Designing a minibinder against a DUF402 domain-containing protein

The target is a DUF402 domain-containing protein: MSEPMPEPAPVPMSEPAPQPAPSPGPLPPGSATCVRLVKAGREKVRYDAQVLHDDGVRVVVEAPWSLPGTRDFGFVRFEPGDVFTEHYWRDRWYAVKEVRDARGVLKGWYCDITRPVRVTGDGALVSEDLDLDLWLSADGTDVRRLDEDEFAASGLAGRDPAAAARASGALDELEALARGGGFRALLAGLPG

The starting binder is: RKLRIMDFLMMRYLYQKFKKNAKDIDKDGFLSALLEYFRENFFDFAEDFTDEELEELIEEILQ

Structure prediction before any mutation:
């Protein structure tokens, strides 16, 4: 008799708590989605976006266009009509936002250090911000590490040292790619 | 006080949403209602600023 498999306690009485459901599969191009920005476990804001591409690893969306407001940060000026093409990875600790003006002229790339994006069961993107950012100008000559003081003040290194190490490493990786001309390859592979 | 790029973008977005929904708010109460909306929906950013600083920033951004 070869039935020695011990059965765990009956499912209703002794089964461990369910694990979180896996993310759904790729979002259809052209579909509507919502980006939910999270910091320190709290959703900061959500905004509508349109899916341009999703291969199960990288989700690319176009974020809101024609919003009012102008701000000059010195190294870049954001203006009404600027368009953001946002790349999120399910397996990388950053997001990359390509910024073009209303005429389609590239201003540069604004990159957030984040936990890998999650796609919810209803198709929203959840992006958890970890404070560190990088700017790369369109001509590739201006590379800036941003908000390191906010990251240091966040307390993440004490609460979750592994996440803090991943965040720091992700910023170093992005900076190396930016300085080495690697963004084109990083962002390649979109249809059309 | 430092305004991060993403905070600016979210502030633009929240202002637009508020303004679409603020059609019937008394003009004397408009700024007060907007400041309350920002503090309720953009808590970590808005907490770093006084109401006067937020007013100045809103006016600067929306020129």
């Amino acid at each position: 008799m070869s039935e020695p498999m011990p059965e765990p306690a009956p499912v209703p009485m002794s089964e461990p708590a369910p694990q979180p459901a896996p993310s759904p599969g790729p979002l259809p191009p052209g579909s509507a989605t919502c980006v939910r920005l999270v910091k320190a476990g709290r959703e900061k804001v959500r905004y509508d976006a349109q899916v341009l591409h999703d291969d199960g690893v990288r989700v690319v969306v176009e974020a809101p266009w024609s919003l009012p407001g102008t701000r000059d940060f010195g190294f870049v000026r954001f203006e009404p009509g600027d368009v953001f093409t946002e790349h999120y990875w399910r397996d990388r600790w950053y997001a990359v936002k390509e910024v073009r003006d209303a005429r389609g002229v590239l201003k540069g790339w604004y990159c957030d250090i984040t936990r890998p994006v999650r796609v919810t069961g209803d198709g929203a993107l959840v992006s958890e911000d970890l404070d560190l950012d990088l700017w790369l100008s369109a001509d590739g000559t201006d590379v800036r590490r941003l908000d390191e003081d906010e990251f240091a003040a966040s307390g993440l290194a004490g609460r979750d040292p592994a996440a803090a190490a991943r965040a720091s490493g992700a910023l170093d990786e992005l900076e190396a790619l930016a300085r080495g001309g690697g963004f084109r390859a990083l962002l390649a592979g979109l249809p059309g | 006080r430092k305004l991060r790029i993403m905070d600016f973008l979210m502030m633009r977005y929240l202002y637009q949403k508020f303004k679409k929904n603020a059609k019937d708010i008394d003009k004397d109460g408009f700024l007060s209602a907007l400041l309350e909306y920002f503090r309720e929906n953009f808590f970590d950013f808005a907490e770093d600023f006084t109401d006067e600083e937020l007013e100045e920033l809103i006016e600067e951004i929306l020129q």

All structures and binding outcomes here are computed predictions, not measurements.

1. The predicted effect of Y13A and I61A on binding is favorable. In the binder's first helix, Tyr13 lies against target Arg46, Tyr47 and Leu67 and hydrogen-bonds to the Asp48 backbone, whereas Ala13 rests on target Val45 and Tyr47. In the fourth helix, Ala61 meets target Leu67 and forms a backbone hydrogen bond with Gly69, which the isoleucine touched. The binder shifts, bringing its Phe8 onto target Trp65. Smaller side chains may let it seat better, though neither replacement can be credited alone. Both are carried forward.

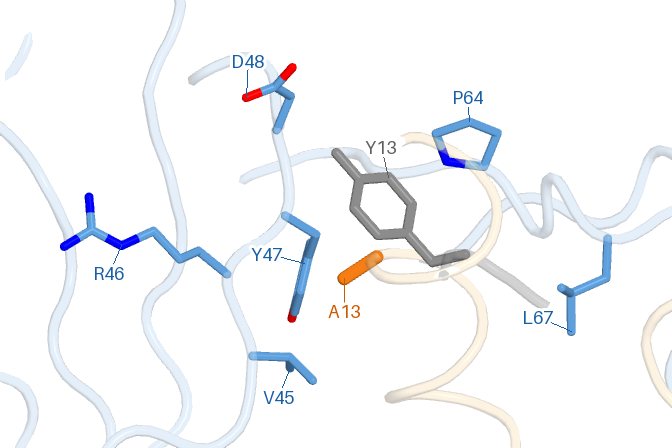
Y13A near target Val45, Arg46, Tyr47 and Leu67, with the old side chain gray, the new one orange and target residues blue. In every panel, a dashed line is a polar contact in that particular model; a bond that most other predictions lack is treated as absent in the text.

2. Carrying A13M and E56D, the binder is predicted to bind far more weakly than the best design so far. The mutant cannot be placed reliably, so its contacts are unknown. Methionine may crowd target Val45 and Tyr47, where alanine fits, while the shorter aspartate may strain the salt bridge from the binder's fourth helix to target Arg71. Neither is kept.

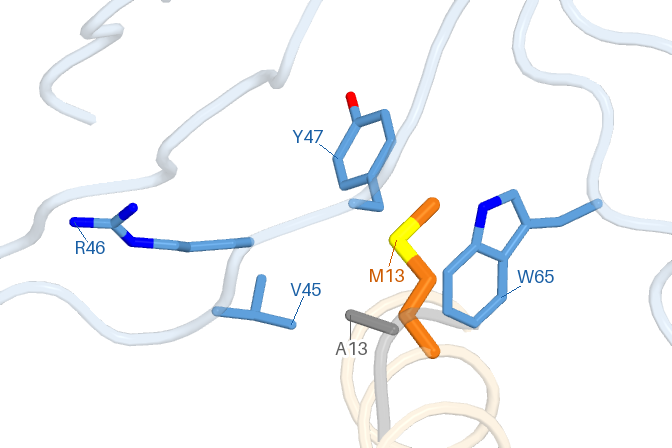
A13M beside target Val45, Arg46, Tyr47 and Trp65.

3. The mutant with E47Y and E60Q shows a large loss of predicted affinity and is set aside. Binder Glu47, in the third helix, forms salt bridges with target Arg42 and Lys44, and binder Glu60, in the fourth, pairs with target Arg71. Both replacements remove a negative charge facing a basic patch, which may be why no dependable complex emerges.

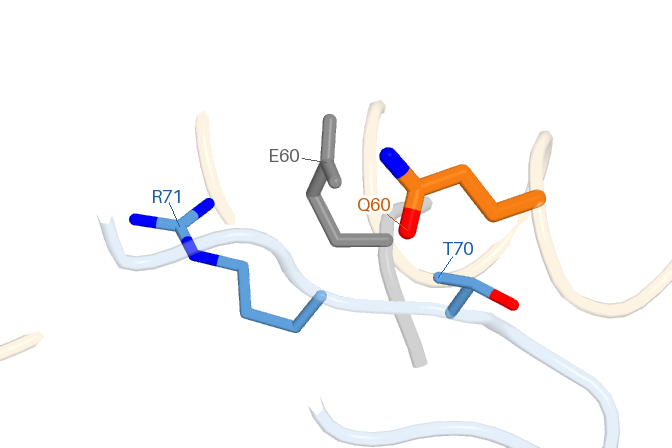
E60Q, laid onto the earlier design's pose, near target Thr70 and Arg71.

4. K2N is expected to weaken binding greatly, and it leaves the binder's position uncertain. Lys2, in the binder's opening loop, has no steady target contact in the best design so far, so those contacts do not explain the result. Lysine stays.

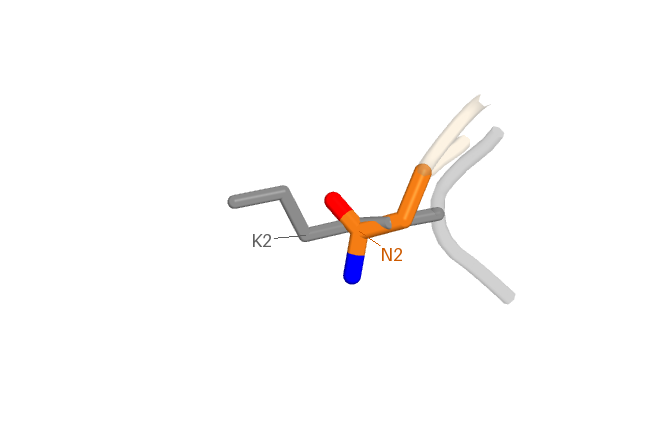
K2N, with no target residue close enough to be drawn.

5. The computed effect of A13G and F45Y on binding is strongly detrimental, with no trustworthy placement of the binder. Glycine removes the methyl group that meets target Val45 and Tyr47, and it tends to destabilize helices. Binder Phe45, in the third helix, also touches target Val45, where an added hydroxyl could be hard to bury. Either could be responsible, and both are dropped.

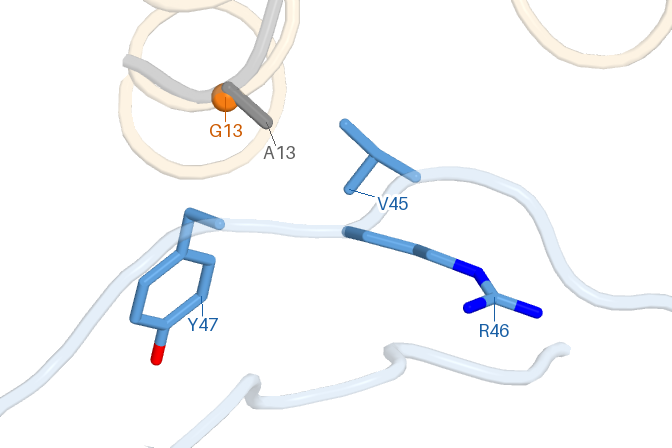
A13G beside target Val45, Arg46 and Tyr47.

6. Carrying F30K and D44N, the binder forms a stronger modelled interaction than the best design so far. Binder loop position 30 has no lasting target contact before or after. In the third helix, Asn44 exchanges the aspartate's salt bridge to target Arg42 for a hydrogen bond, keeps the backbone bond to Lys44 and adds a bond to the Glu43 backbone. An amide can donate hydrogen bonds where a carboxylate cannot, which may help, although F30K could also contribute. Both are carried forward.

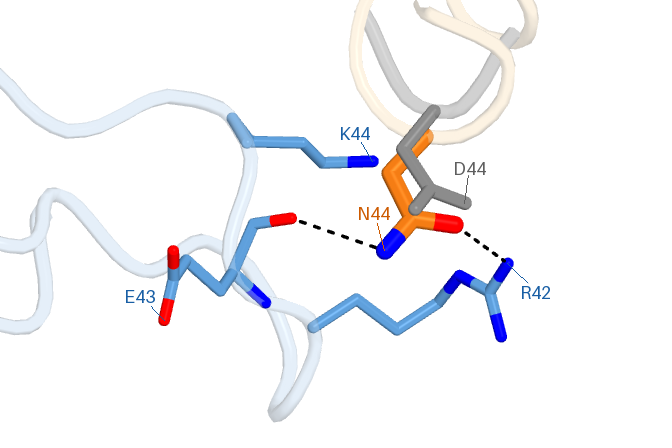
D44N beside target Arg42, Glu43 and Lys44.

7. The mutant with R4H and E47K shows a steep loss of predicted affinity and has no reliable bound structure. Arg4, in the binder's opening loop, pairs with target Asp131 and touches Asp147 and Glu150, contacts histidine may not reproduce. E47K puts a positive charge where glutamate paired with target Arg42 and Lys44, so repulsion is a plausible cause. Neither is kept.

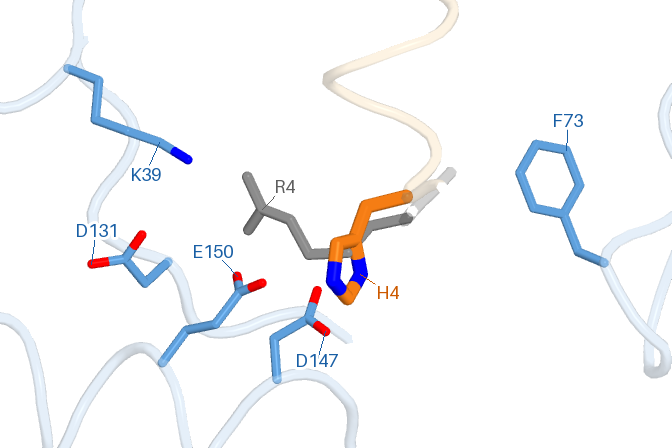
R4H among target Lys39, Asp131, Asp147 and Glu150.

8. F8D and Y15N are expected to weaken binding severely and are discarded. On the binder's first helix, Phe8 nestles among target Trp65, Leu67, Arg71 and Phe73, while Tyr15 covers target Leu67 and Pro68. No convincing complex is found for the mutant, probably because small polar side chains cannot replace aromatic rings on this largely nonpolar surface.

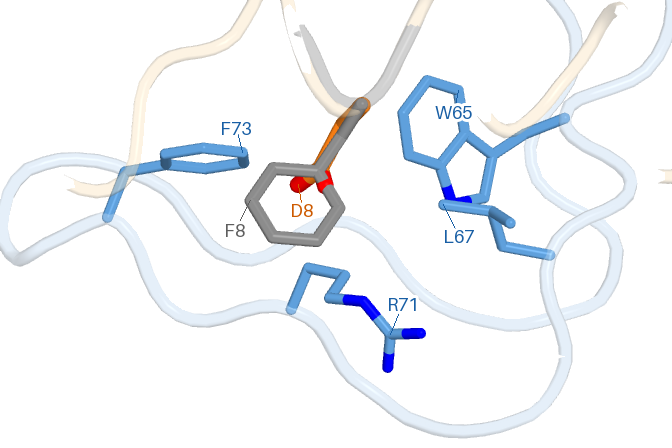
F8D among target Trp65, Leu67, Arg71 and Phe73.

9. The predicted effect of M10F and F43Y on binding is detrimental. Met10, in the binder's first helix, reaches target Leu37, Lys39, Lys44 and Val45. Phenylalanine loses Lys39, perhaps because a rigid ring adapts less well than a flexible chain. Binder position 43 loses its faint contact with target Arg42, and elsewhere binder Met6 leaves target Leu37 and binder Glu60 loses its salt bridge. The pair is not kept.

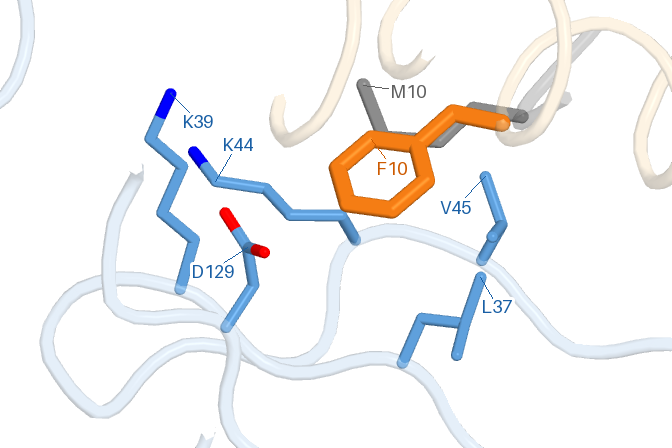
M10F among target Leu37, Lys39, Lys44 and Val45.

10. Carrying I5W, the binder is predicted to interact far more weakly than the best design so far, and its placement becomes unreliable. Ile5, in the first helix, sits in an aromatic pocket formed by target Phe73, Phe75, Phe78 and Tyr110. Tryptophan is also hydrophobic, but its broad ring probably does not match the pocket's shape. Isoleucine stays.

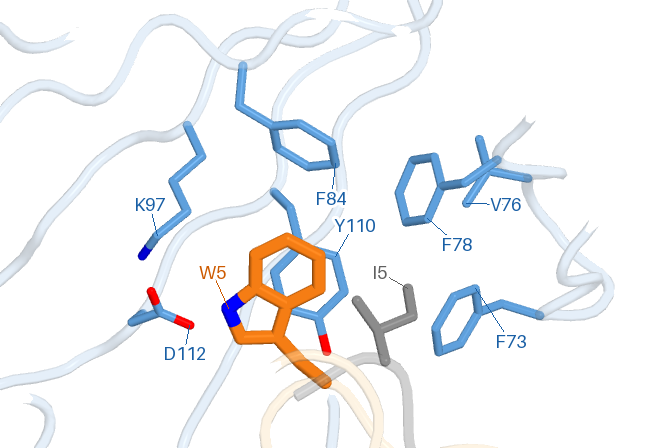
I5W among target Phe73, Phe78, Phe84 and Tyr110.

11. The mutant with M10G and A61G shows a loss of predicted affinity and is dropped. Binder Gly10 only grazes target Val45, giving up methionine's contacts with Leu37, Lys39 and Lys44. Binder Gly61 trades alanine's packing against target Leu67 for glancing contacts along that loop. Lost packing and more flexible helices are both likely costs.

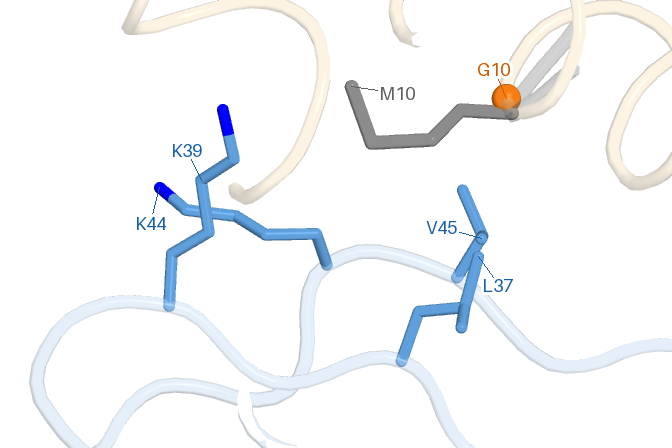
M10G near target Leu37, Lys39, Lys44 and Val45.

12. E60D and A61W are expected to weaken binding. Binder Asp60 keeps the salt bridge to target Arg71 but loses glutamate's packing against it. Binder Trp61 meets target Pro68 in place of Leu67, and binder Ala13 loses target Val45. The shorter acid or the bulky ring may disturb the fit even though the charges still pair. Neither is kept.

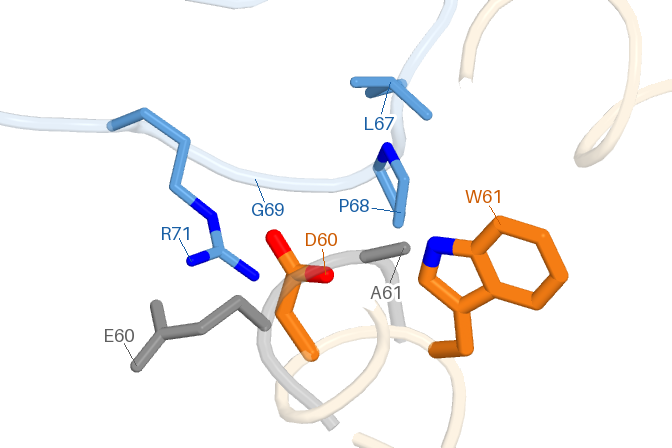
E60D and A61W near target Leu67, Pro68, Gly69 and Arg71.

13. The computed effect of R4S on binding is favorable. Binder Arg4 has a salt bridge to target Asp131, but it also lies near the positive charge of target Lys39. Serine gives up the bridge and only brushes target Phe73, Asp147 and Glu150. Binder Met6 gains a backbone hydrogen bond to target Tyr110, although binder Asp7 now approaches the like-charged target Glu150. Relief of repulsion or crowding seems to outweigh the lost salt bridge. R4S is carried forward.

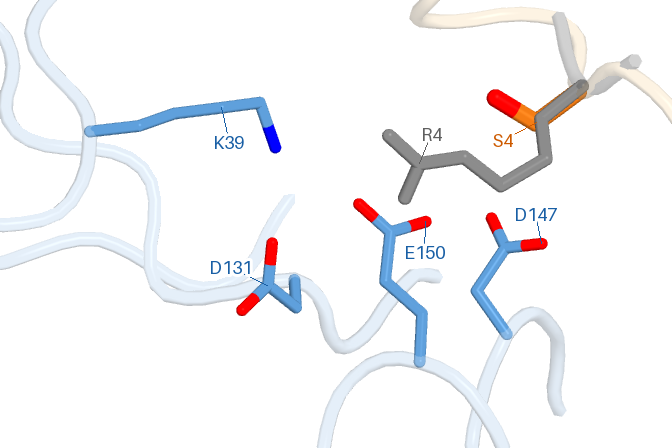
R4S near target Lys39, Asp131, Asp147 and Glu150.

14. Carrying E47K and E60K, the binder has a far weaker predicted interaction than the best design so far, with no well-defined placement. Both glutamates form salt bridges, Glu47 with target Arg42 and Lys44, and Glu60 with target Arg71. Lysines would presumably turn that attraction into repulsion. The glutamates stay.

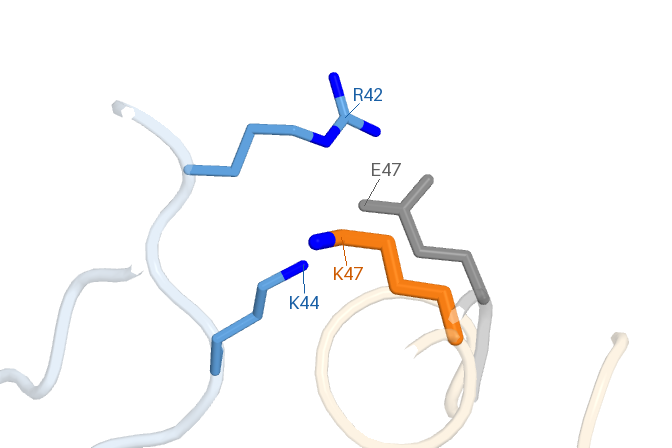
E47K, laid onto the earlier design's pose, near target Arg42 and Lys44.

15. The mutant with L3Y and E47D shows a large loss of predicted affinity and is set aside. Binder loop position 3 only skims the target with either side chain. Binder Asp47 keeps the salt bridge to target Arg42 but loses the packing against it and the bridge to Lys44. Glutamate's extra reach may therefore matter, though a cost from the tyrosine cannot be excluded.

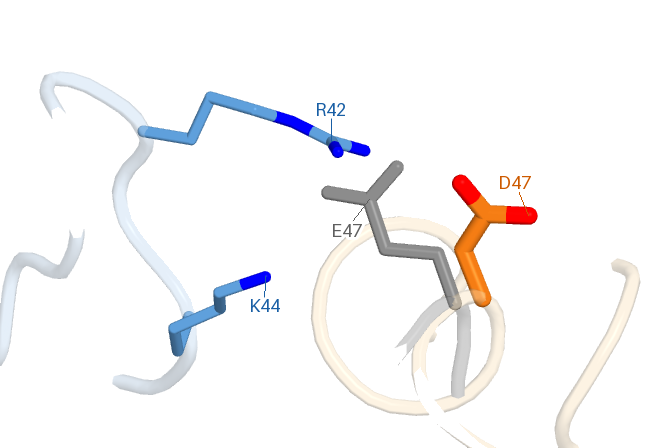
E47D beside target Arg42 and Lys44.

16. L62F is expected to leave binding about as it is. Leu62, in the binder's fourth helix, has no stable target contact, while phenylalanine reaches target Leu67, as binder Met11 and Ala61 now do. However, binder Arg12 and Gln16 lose contacts with target Ser66. The gains and losses appear to cancel, and leucine is retained.

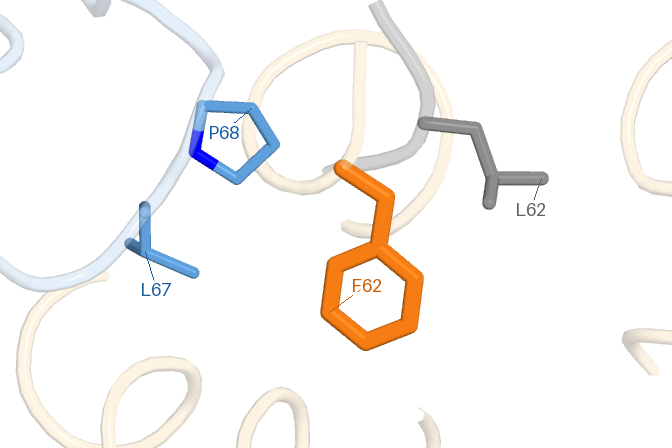
L62F near target Leu67 and Pro68.

17. The predicted effect of R1Y and I5L on binding is strongly detrimental, and no credible complex is obtained. Binder Arg1 makes only marginal contact with target Glu150, whereas Ile5 occupies the target's aromatic pocket. Leucine has the same size but branches differently, so the pocket may be selective for shape, although R1Y could share the blame. Neither is kept.

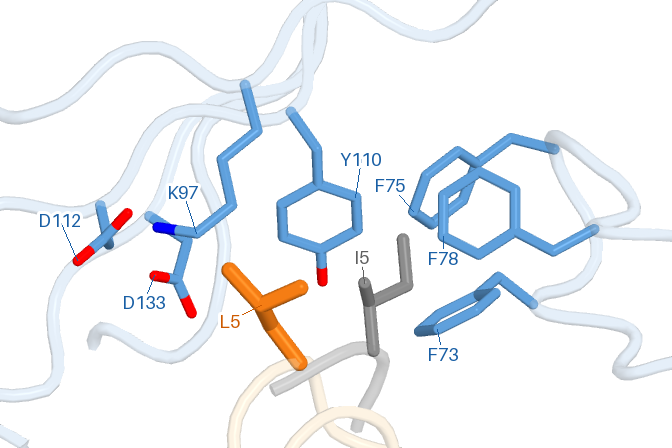
I5L among target Phe73, Phe75, Phe78 and Tyr110.

The best design overall is mutant 13, which carries R4S, Y13A, F30K, D44N and I61A and is predicted to bind far better than the starting binder. Its sequence is: RKLSIMDFLMMRALYQKFKKNAKDIDKDGKLSALLEYFRENFFNFAEDFTDEELEELIEEALQ

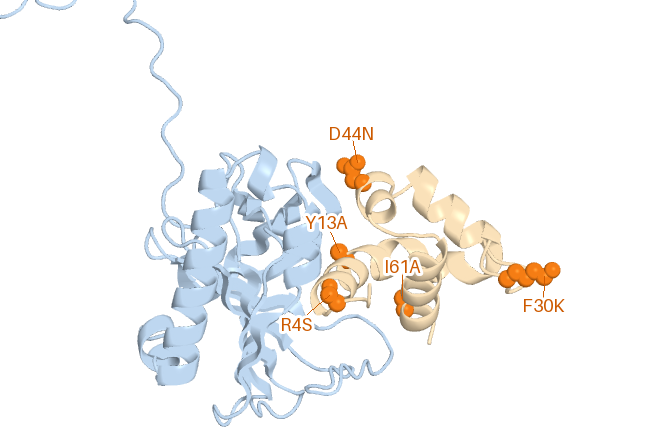
The final complex, with the target pale blue, the binder pale orange and side chains that differ from the start as orange spheres.

The predictions favor a binder whose first helix presents a closely fitted hydrophobic face. Binder Ile5 fills the pocket of target Phe73, Phe75, Phe78 and Tyr110, with binder Met6 and Leu9 packed nearby. Aromatic side chains at binder positions 8 and 15 cover the target loop from Leu67 to Phe73, and a flexible methionine at 10 spans target Leu37 and Val45. Alanine is favored at binder positions 13 and 61, and serine over arginine at 4.

Around this core, the predictions favor glutamate at binder position 47, facing target Arg42 and Lys44, and at 56 and 60, facing target Arg71, with a hydrogen-bonding asparagine at binder position 44. They disfavor neutralizing, reversing or shortening those glutamates, reshaping Ile5, replacing the aromatics with small polar residues, and placing glycine or greater bulk at 10, 13 or 61. They also favor lysine over asparagine at 2, for unclear reasons. Many of these preferences come from paired replacements and are less certain than those isolated by K2N, R4S and I5W.